The binder covers a surface of a bacterial ribonuclease inhibitor where several helices and their neighboring loops present hydrophobic side chains flanked by acidic residues and arginines. All structures and outcomes here come from computation, and no affinity has been measured.

Target: MSDKPVIEIDGARFRTLNGFYDEIERALLGPGVRWGRNLDAFNDVLRGGFGITPAGGFVIRWRRSARSRERLGVGRGGQQLFDTLVEIIRVHGPGGEEAEDGVDLELL

Starting binder, an 81-residue minibinder: EEDWLFIVSNFLWRYRKRLRKEGKRISPSEYSKEERKGIIESFKKLLKKYGKDVPPYGYSFSELITKEEVEEIIKEFEKKL

Modelled complex:
């Protein structure tokens, strides 16, 4: 049985995109790591080799994800930020364009 | 408040993805009038802060898009508005 590292993020811990980036720093990158703090940089982090990601990918376990969808809201123009974040993660997991990165997503 | 950062980040990710995959730029006509207004307003805010790396806000967009390209996007989107 493969035990990919599990990275937990919690929708109750943030309300904004900057808060999400803080959560990623805490859960995935480790203290003191400087990074771009934009969606392109987030996409790069999911490829691995940035921060503490081991070979073979990892699982993002997003607790209270429905709360994240409510809190992150809809930008001016209708785009749901939560949906964009999920879309980015899924590029690197099953069915995605870069599935070889081995990133699994659990929305709880 | 933070809404403009969300709009810029979302647009740039899709814009750069389109360029990588299809070799062409996203057209303003792919957005509704309200979406174009939001994009224009947000990119004008980015332009005011362009080149400033202001933690913790994550304004490292200068590594993703040139100032000239920001200006081109604003101009192009304003024409369609």

The binder's first helix makes most of the contacts. Its F6 lies against target G75, Q79 and L81, its W13 rests on target L39, D40, E87 and I88, and its R14, R16 and K17 form salt bridges with target E87, D40 and E97, respectively. Below, residues belong to the binder unless marked as the target's.

## Design 1: D3Q, F6V

D3Q with F6V gives a large predicted loss against the starting binder, and no reliable pose. D3 originally hydrogen-bonds to the backbone of target R76. Valine is probably too short to cover the patch under the F6 ring, though either substitution could be responsible.

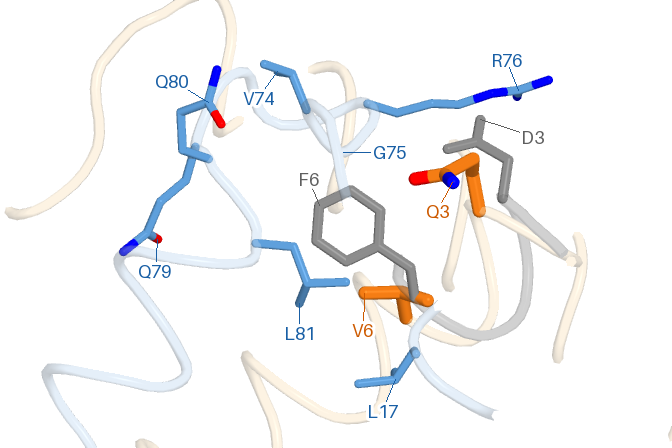
F6V and D3Q near target G75, R76, Q79 and L81, with old side chains gray, new ones orange and target residues blue. These views use one predicted model apiece and draw its polar contacts as dashes; the discussion ignores those that don't recur across predictions.

## Design 2: S9Q, K49L

S9Q and K49L bring a predicted gain, making this the current lead. Serine only rests against target L39, whereas the longer glutamine hydrogen-bonds to target Y21 and the L39 backbone and packs against target N38 and L39. Position 49 has no consistent contact before or after, so Q9 is the likelier contributor.

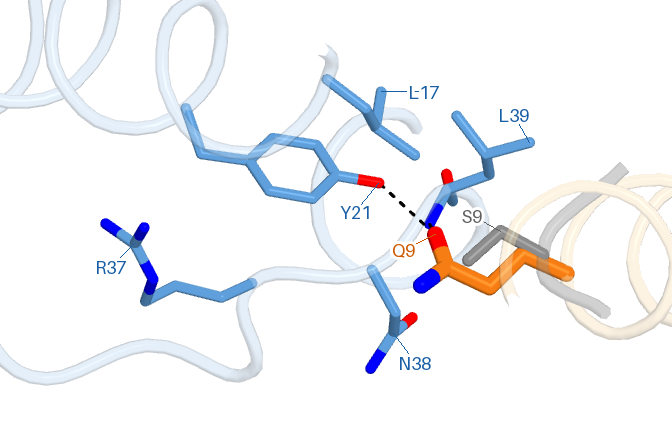
S9Q beside target Y21, N38 and L39.

## Design 3: Q9K, R20Y, E63N

Combining Q9K, R20Y and E63N causes a large predicted loss. The complex cannot be modelled with confidence, but lysine lacks glutamine's ability to both donate and accept hydrogen bonds, which may matter beside target Y21. In the lead, R20 sits near the like-charged target R47, and E63 only grazes the target.

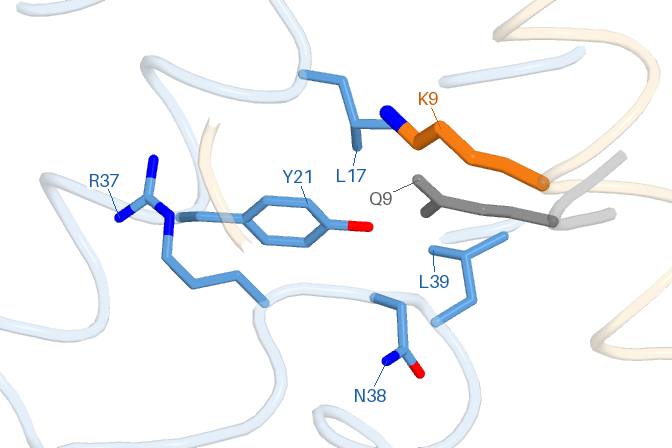
Q9K overlaid on the lead's pose, near target Y21, N38 and L39.

## Design 4: L12K, K17E

With L12K and K17E, the predicted loss is large and the pose uncertain. L12 only brushes target D40, but K17 forms a salt bridge with target E97. Glutamate would plausibly turn that attraction into repulsion.

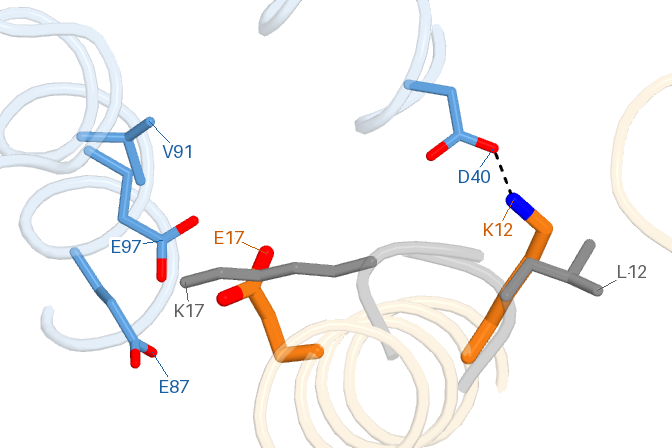
K17E and L12K with target D40, E87 and E97.

## Design 5: W13V, K21Q

W13V plus K21Q produces a large predicted loss, with no dependable pose. In the lead, the W13 ring spans target L39, D40, E87, I88 and V91, far more than valine could cover. K21 hardly meets target E97, so losing tryptophan is the more probable cause.

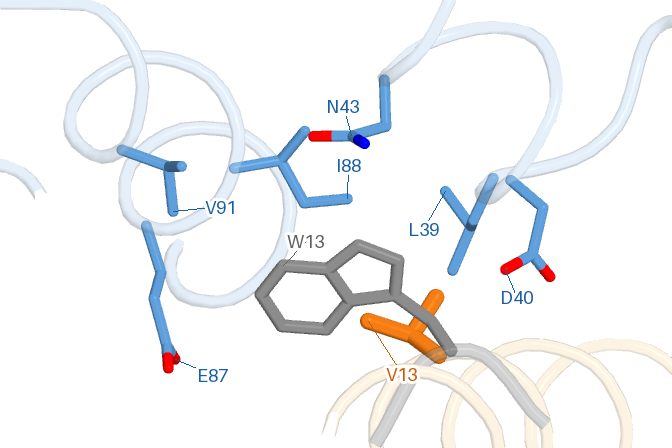
W13V overlaid on the lead's pose, among target L39, D40, I88 and V91.

## Design 6: Q9W, W13N

The pair Q9W and W13N leads to a large predicted loss. No convincing pose emerges. Asparagine offers little nonpolar surface for target I88 and V91, and a bulky ring at position 9 is unlikely to reproduce glutamine's hydrogen bonds.

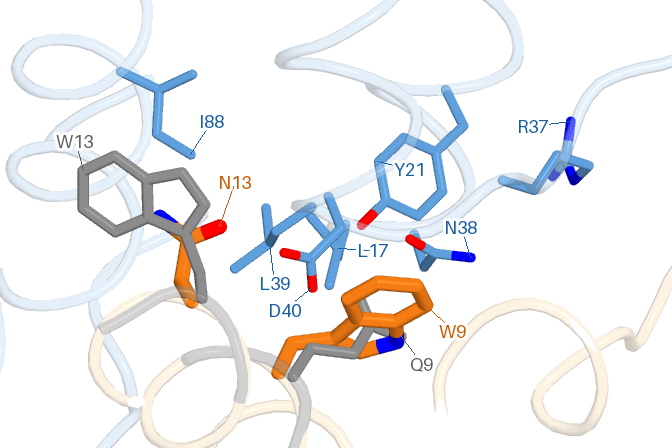
W13N and Q9W overlaid on the lead's pose, near target Y21, L39 and I88.

## Design 7: N10D, R20Y

N10D and R20Y yield a predicted gain and are carried forward. N10 only skims target L39 and T84, while D10 hydrogen-bonds to T84, whose hydroxyl suits a carboxylate. Y20 finds no lasting contact but removes a positive charge near target R47. Either substitution may help, and R20Y alone now looks an unlikely explanation for design 3.

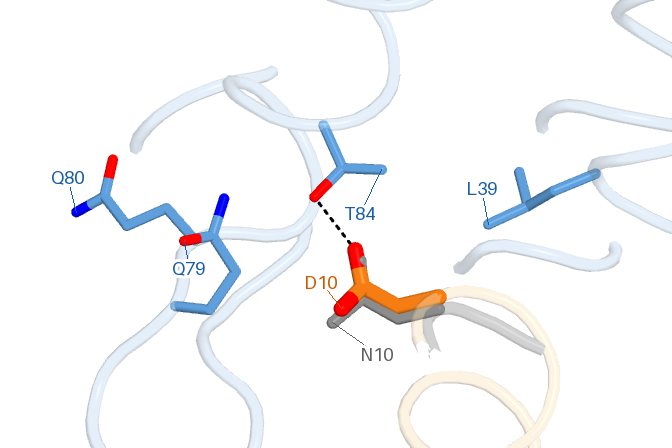
N10D near target L39 and T84.

## Design 8: K17R, Y20R, E35D

K17R, Y20R and E35D together give a predicted gain, and this becomes the current lead. Lysine bridges only to target E97, but arginine's broad guanidinium group engages both target E87 and E97. The W13 backbone also gains a hydrogen bond to target D40. These contacts may outweigh the return of R20 beside target R47. Position 35 just grazes target G77 either way.

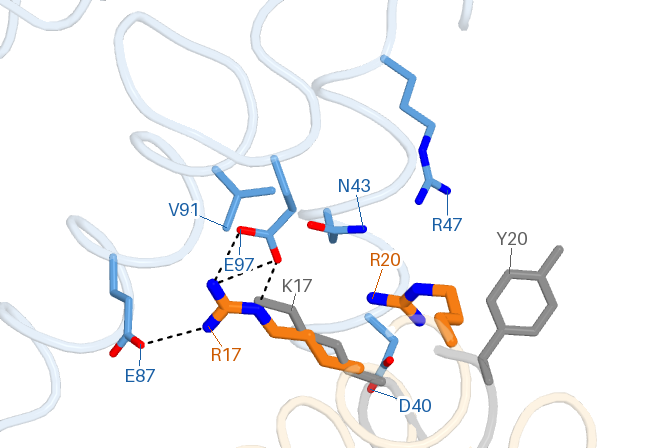
K17R and Y20R near target R47, E87 and E97.

## Design 9: Q9I, D10S

A large predicted loss follows Q9I and D10S, and the pose shifts. Isoleucine still touches target L39 but cannot make glutamine's hydrogen bonds, while F6 slips off target G75 and Q79. S10 keeps a hydrogen bond to target T84, which casts more suspicion on position 9.

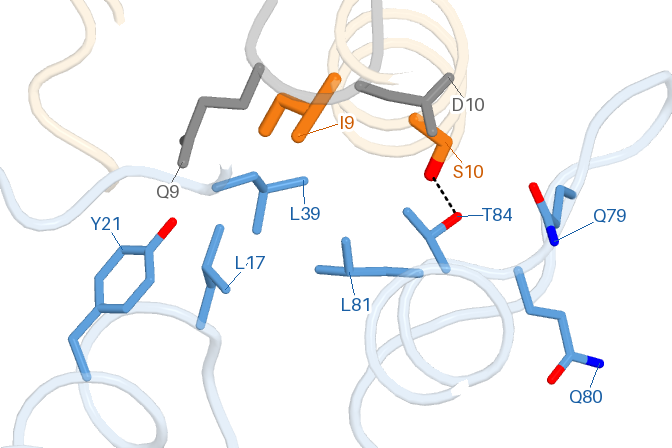
Q9I and D10S with target Y21, L39 and T84.

## Design 10: Q9E, K21L, L64F

Q9E, K21L and L64F result in a predicted loss. E9 retains the contacts of Q9, and L21 lies against target E97 as K21 does. F64, however, gives up leucine's packing on target D40 and only brushes target N38. W13 and R16 lose contacts with target D40 too, so weaker packing there may be the cost.

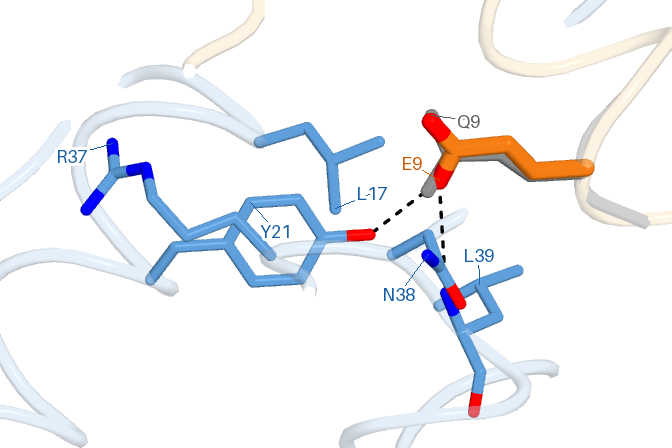
Q9E beside target Y21, N38 and L39.

## Design 11: L12M, R20I

For L12M with R20I, the predicted loss is large. Methionine grazes target D40 just as leucine does, and I20 removes the like charge near target R47 without making a stable contact. These local changes do not explain the result. Elsewhere, R17 trades target E87 for E98, and W13 and R16 each lose a contact with target D40.

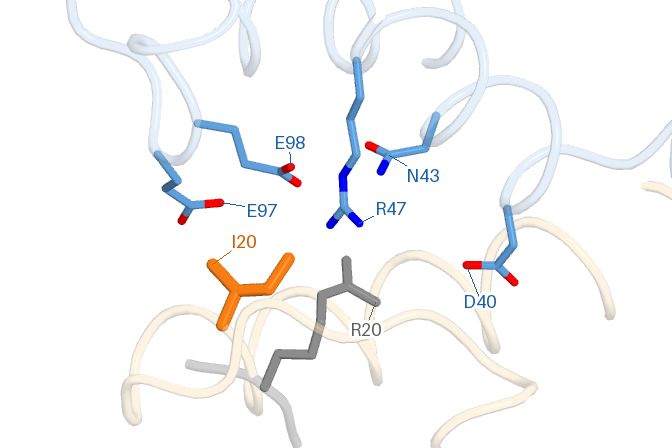
R20I near target D40, R47 and E97.

## Design 12: R14D, K21L, S60D

Introducing R14D, K21L and S60D brings a large predicted loss. R14's salt bridge to target E87 disappears, and aspartate, probably repelled by that acid, finds no partner. W13 also loses its contacts with target D40. L21 still rests on target E97, and position 60 has no regular contact either way.

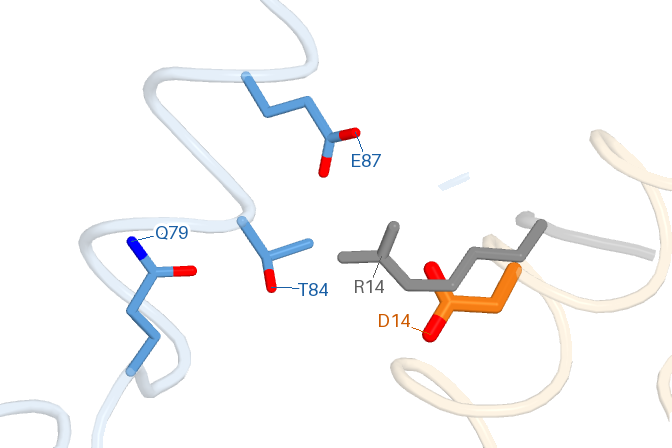
R14D near target T84 and E87.

## Design 13: Q9S, R17K, E72K

Q9S, R17K and E72K amount to a large predicted loss, with no trustworthy pose. The first two restore starting residues, presumably giving up the reach to target Y21 and the double salt bridge. E72 has no consistent target contact. Since the starting binder does dock with S9 and K17, the severity is unexplained.

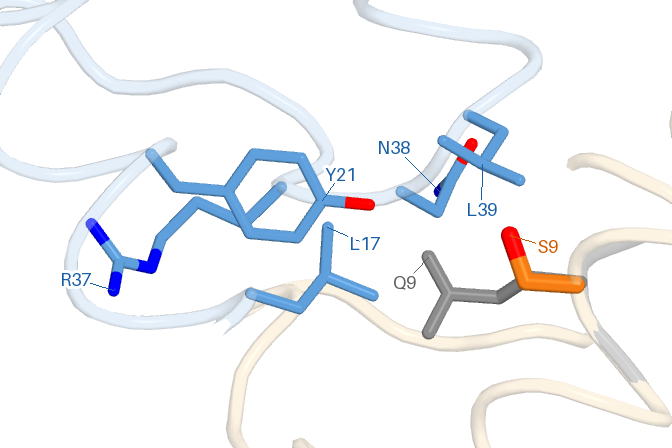
Q9S overlaid on the lead's pose, near target Y21, N38 and L39.

## Design 14: Q9S, Y57N

Pairing Q9S with Y57N gives a predicted loss. Serine hydrogen-bonds to the backbone of target L39 but falls short of target Y21 and N38. In a binder loop, Y57's hydrogen bond to target N18 gives way to packing and a backbone hydrogen bond between N57 and target R37. Either exchange could account for the drop.

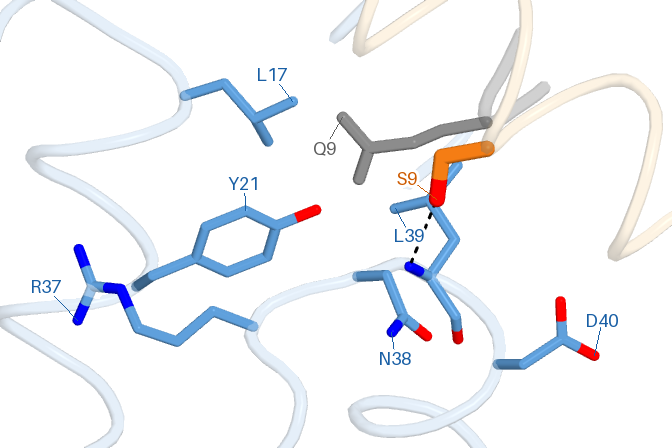
Q9S with target Y21, N38 and L39.

## Design 15: D10Y, R17Q

D10Y and R17Q come out as a large predicted loss. Tyrosine swaps the hydrogen bond to target T84 for one to target E87 and packs against target Q79 and T84. Neutral Q17 makes only glancing contacts, and R14 also loses its bridge to target E87. The new packing apparently cannot replace the missing charge pairs.

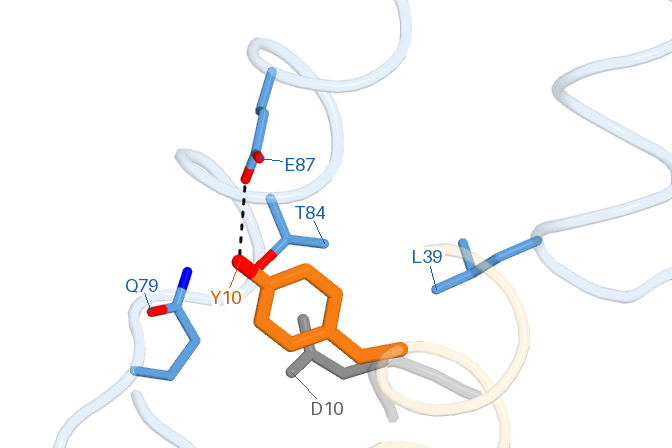
D10Y near target Q79, T84 and E87.

## Design 16: Q9I, R17K, R20E

The predicted loss from Q9I, R17K and R20E is large, and the binder's placement is unresolved. Glutamate might in principle pair with target R47. Any such benefit seems insufficient when Q9's hydrogen bonds are gone and lysine replaces the arginine bridging target E87 and E97.

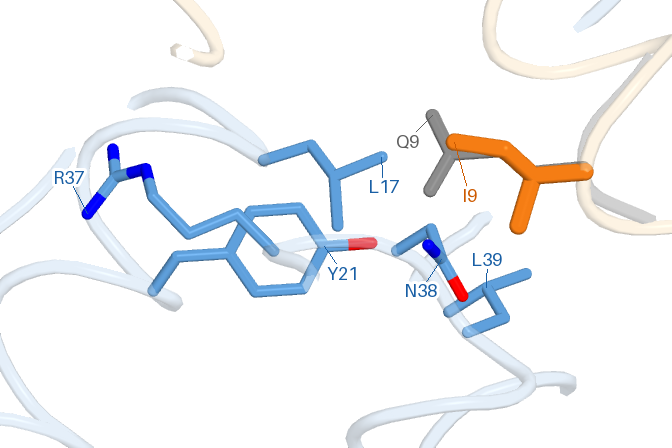
Q9I overlaid on the lead's pose, near target Y21, N38 and L39.

## Design 17: R17Y, S60A

R17Y with S60A shows a large predicted loss. Tyrosine packs against and hydrogen-bonds to target E97, but it carries no charge, so both salt bridges vanish. That probably matters more than A60, which lightly touches target G36 and N38 where serine has no steady contact.

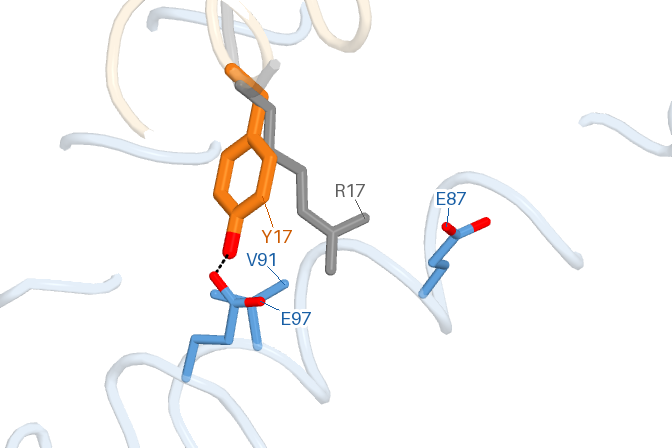
R17Y with target E87, V91 and E97.

## What the predictions favor

Design 8 is the best overall, a large predicted gain over the start, with a confidently modelled interface. It carries S9Q, N10D, K17R, E35D and K49L.

Final binder: EEDWLFIVQDFLWRYRRRLRKEGKRISPSEYSKEDRKGIIESFKKLLKLYGKDVPPYGYSFSELITKEEVEEIIKEFEKKL

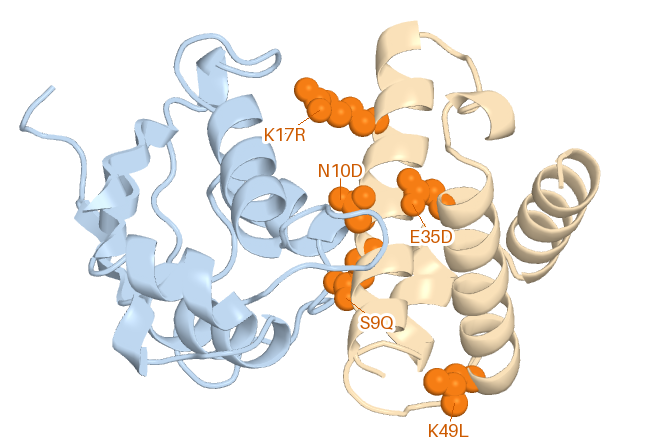
The final complex, with the target pale blue, the binder pale orange and side chains that differ from the start as orange spheres.

Every design combines substitutions, so preferences at single positions are inferences. The predictions favor large aromatics on the first helix: F6 against target G75, Q79, L81 and T84, and W13 against target D40, N43, E87, I88 and V91. Between them, they favor glutamine at 9, reaching target Y21 and the L39 backbone, and aspartate at 10 for target T84. Arginines at 14, 16 and 17 match target D40, E87 and E97, with support from Y57 at target N18 and L64 at target D40.

The changes to avoid are shrinking the aromatics, losing Q9's hydrogen bonds, neutralizing or reversing the charges at 14 and 17, and loosening the contacts around target D40. Removing the like charge near target R47 offers no dependable predicted gain.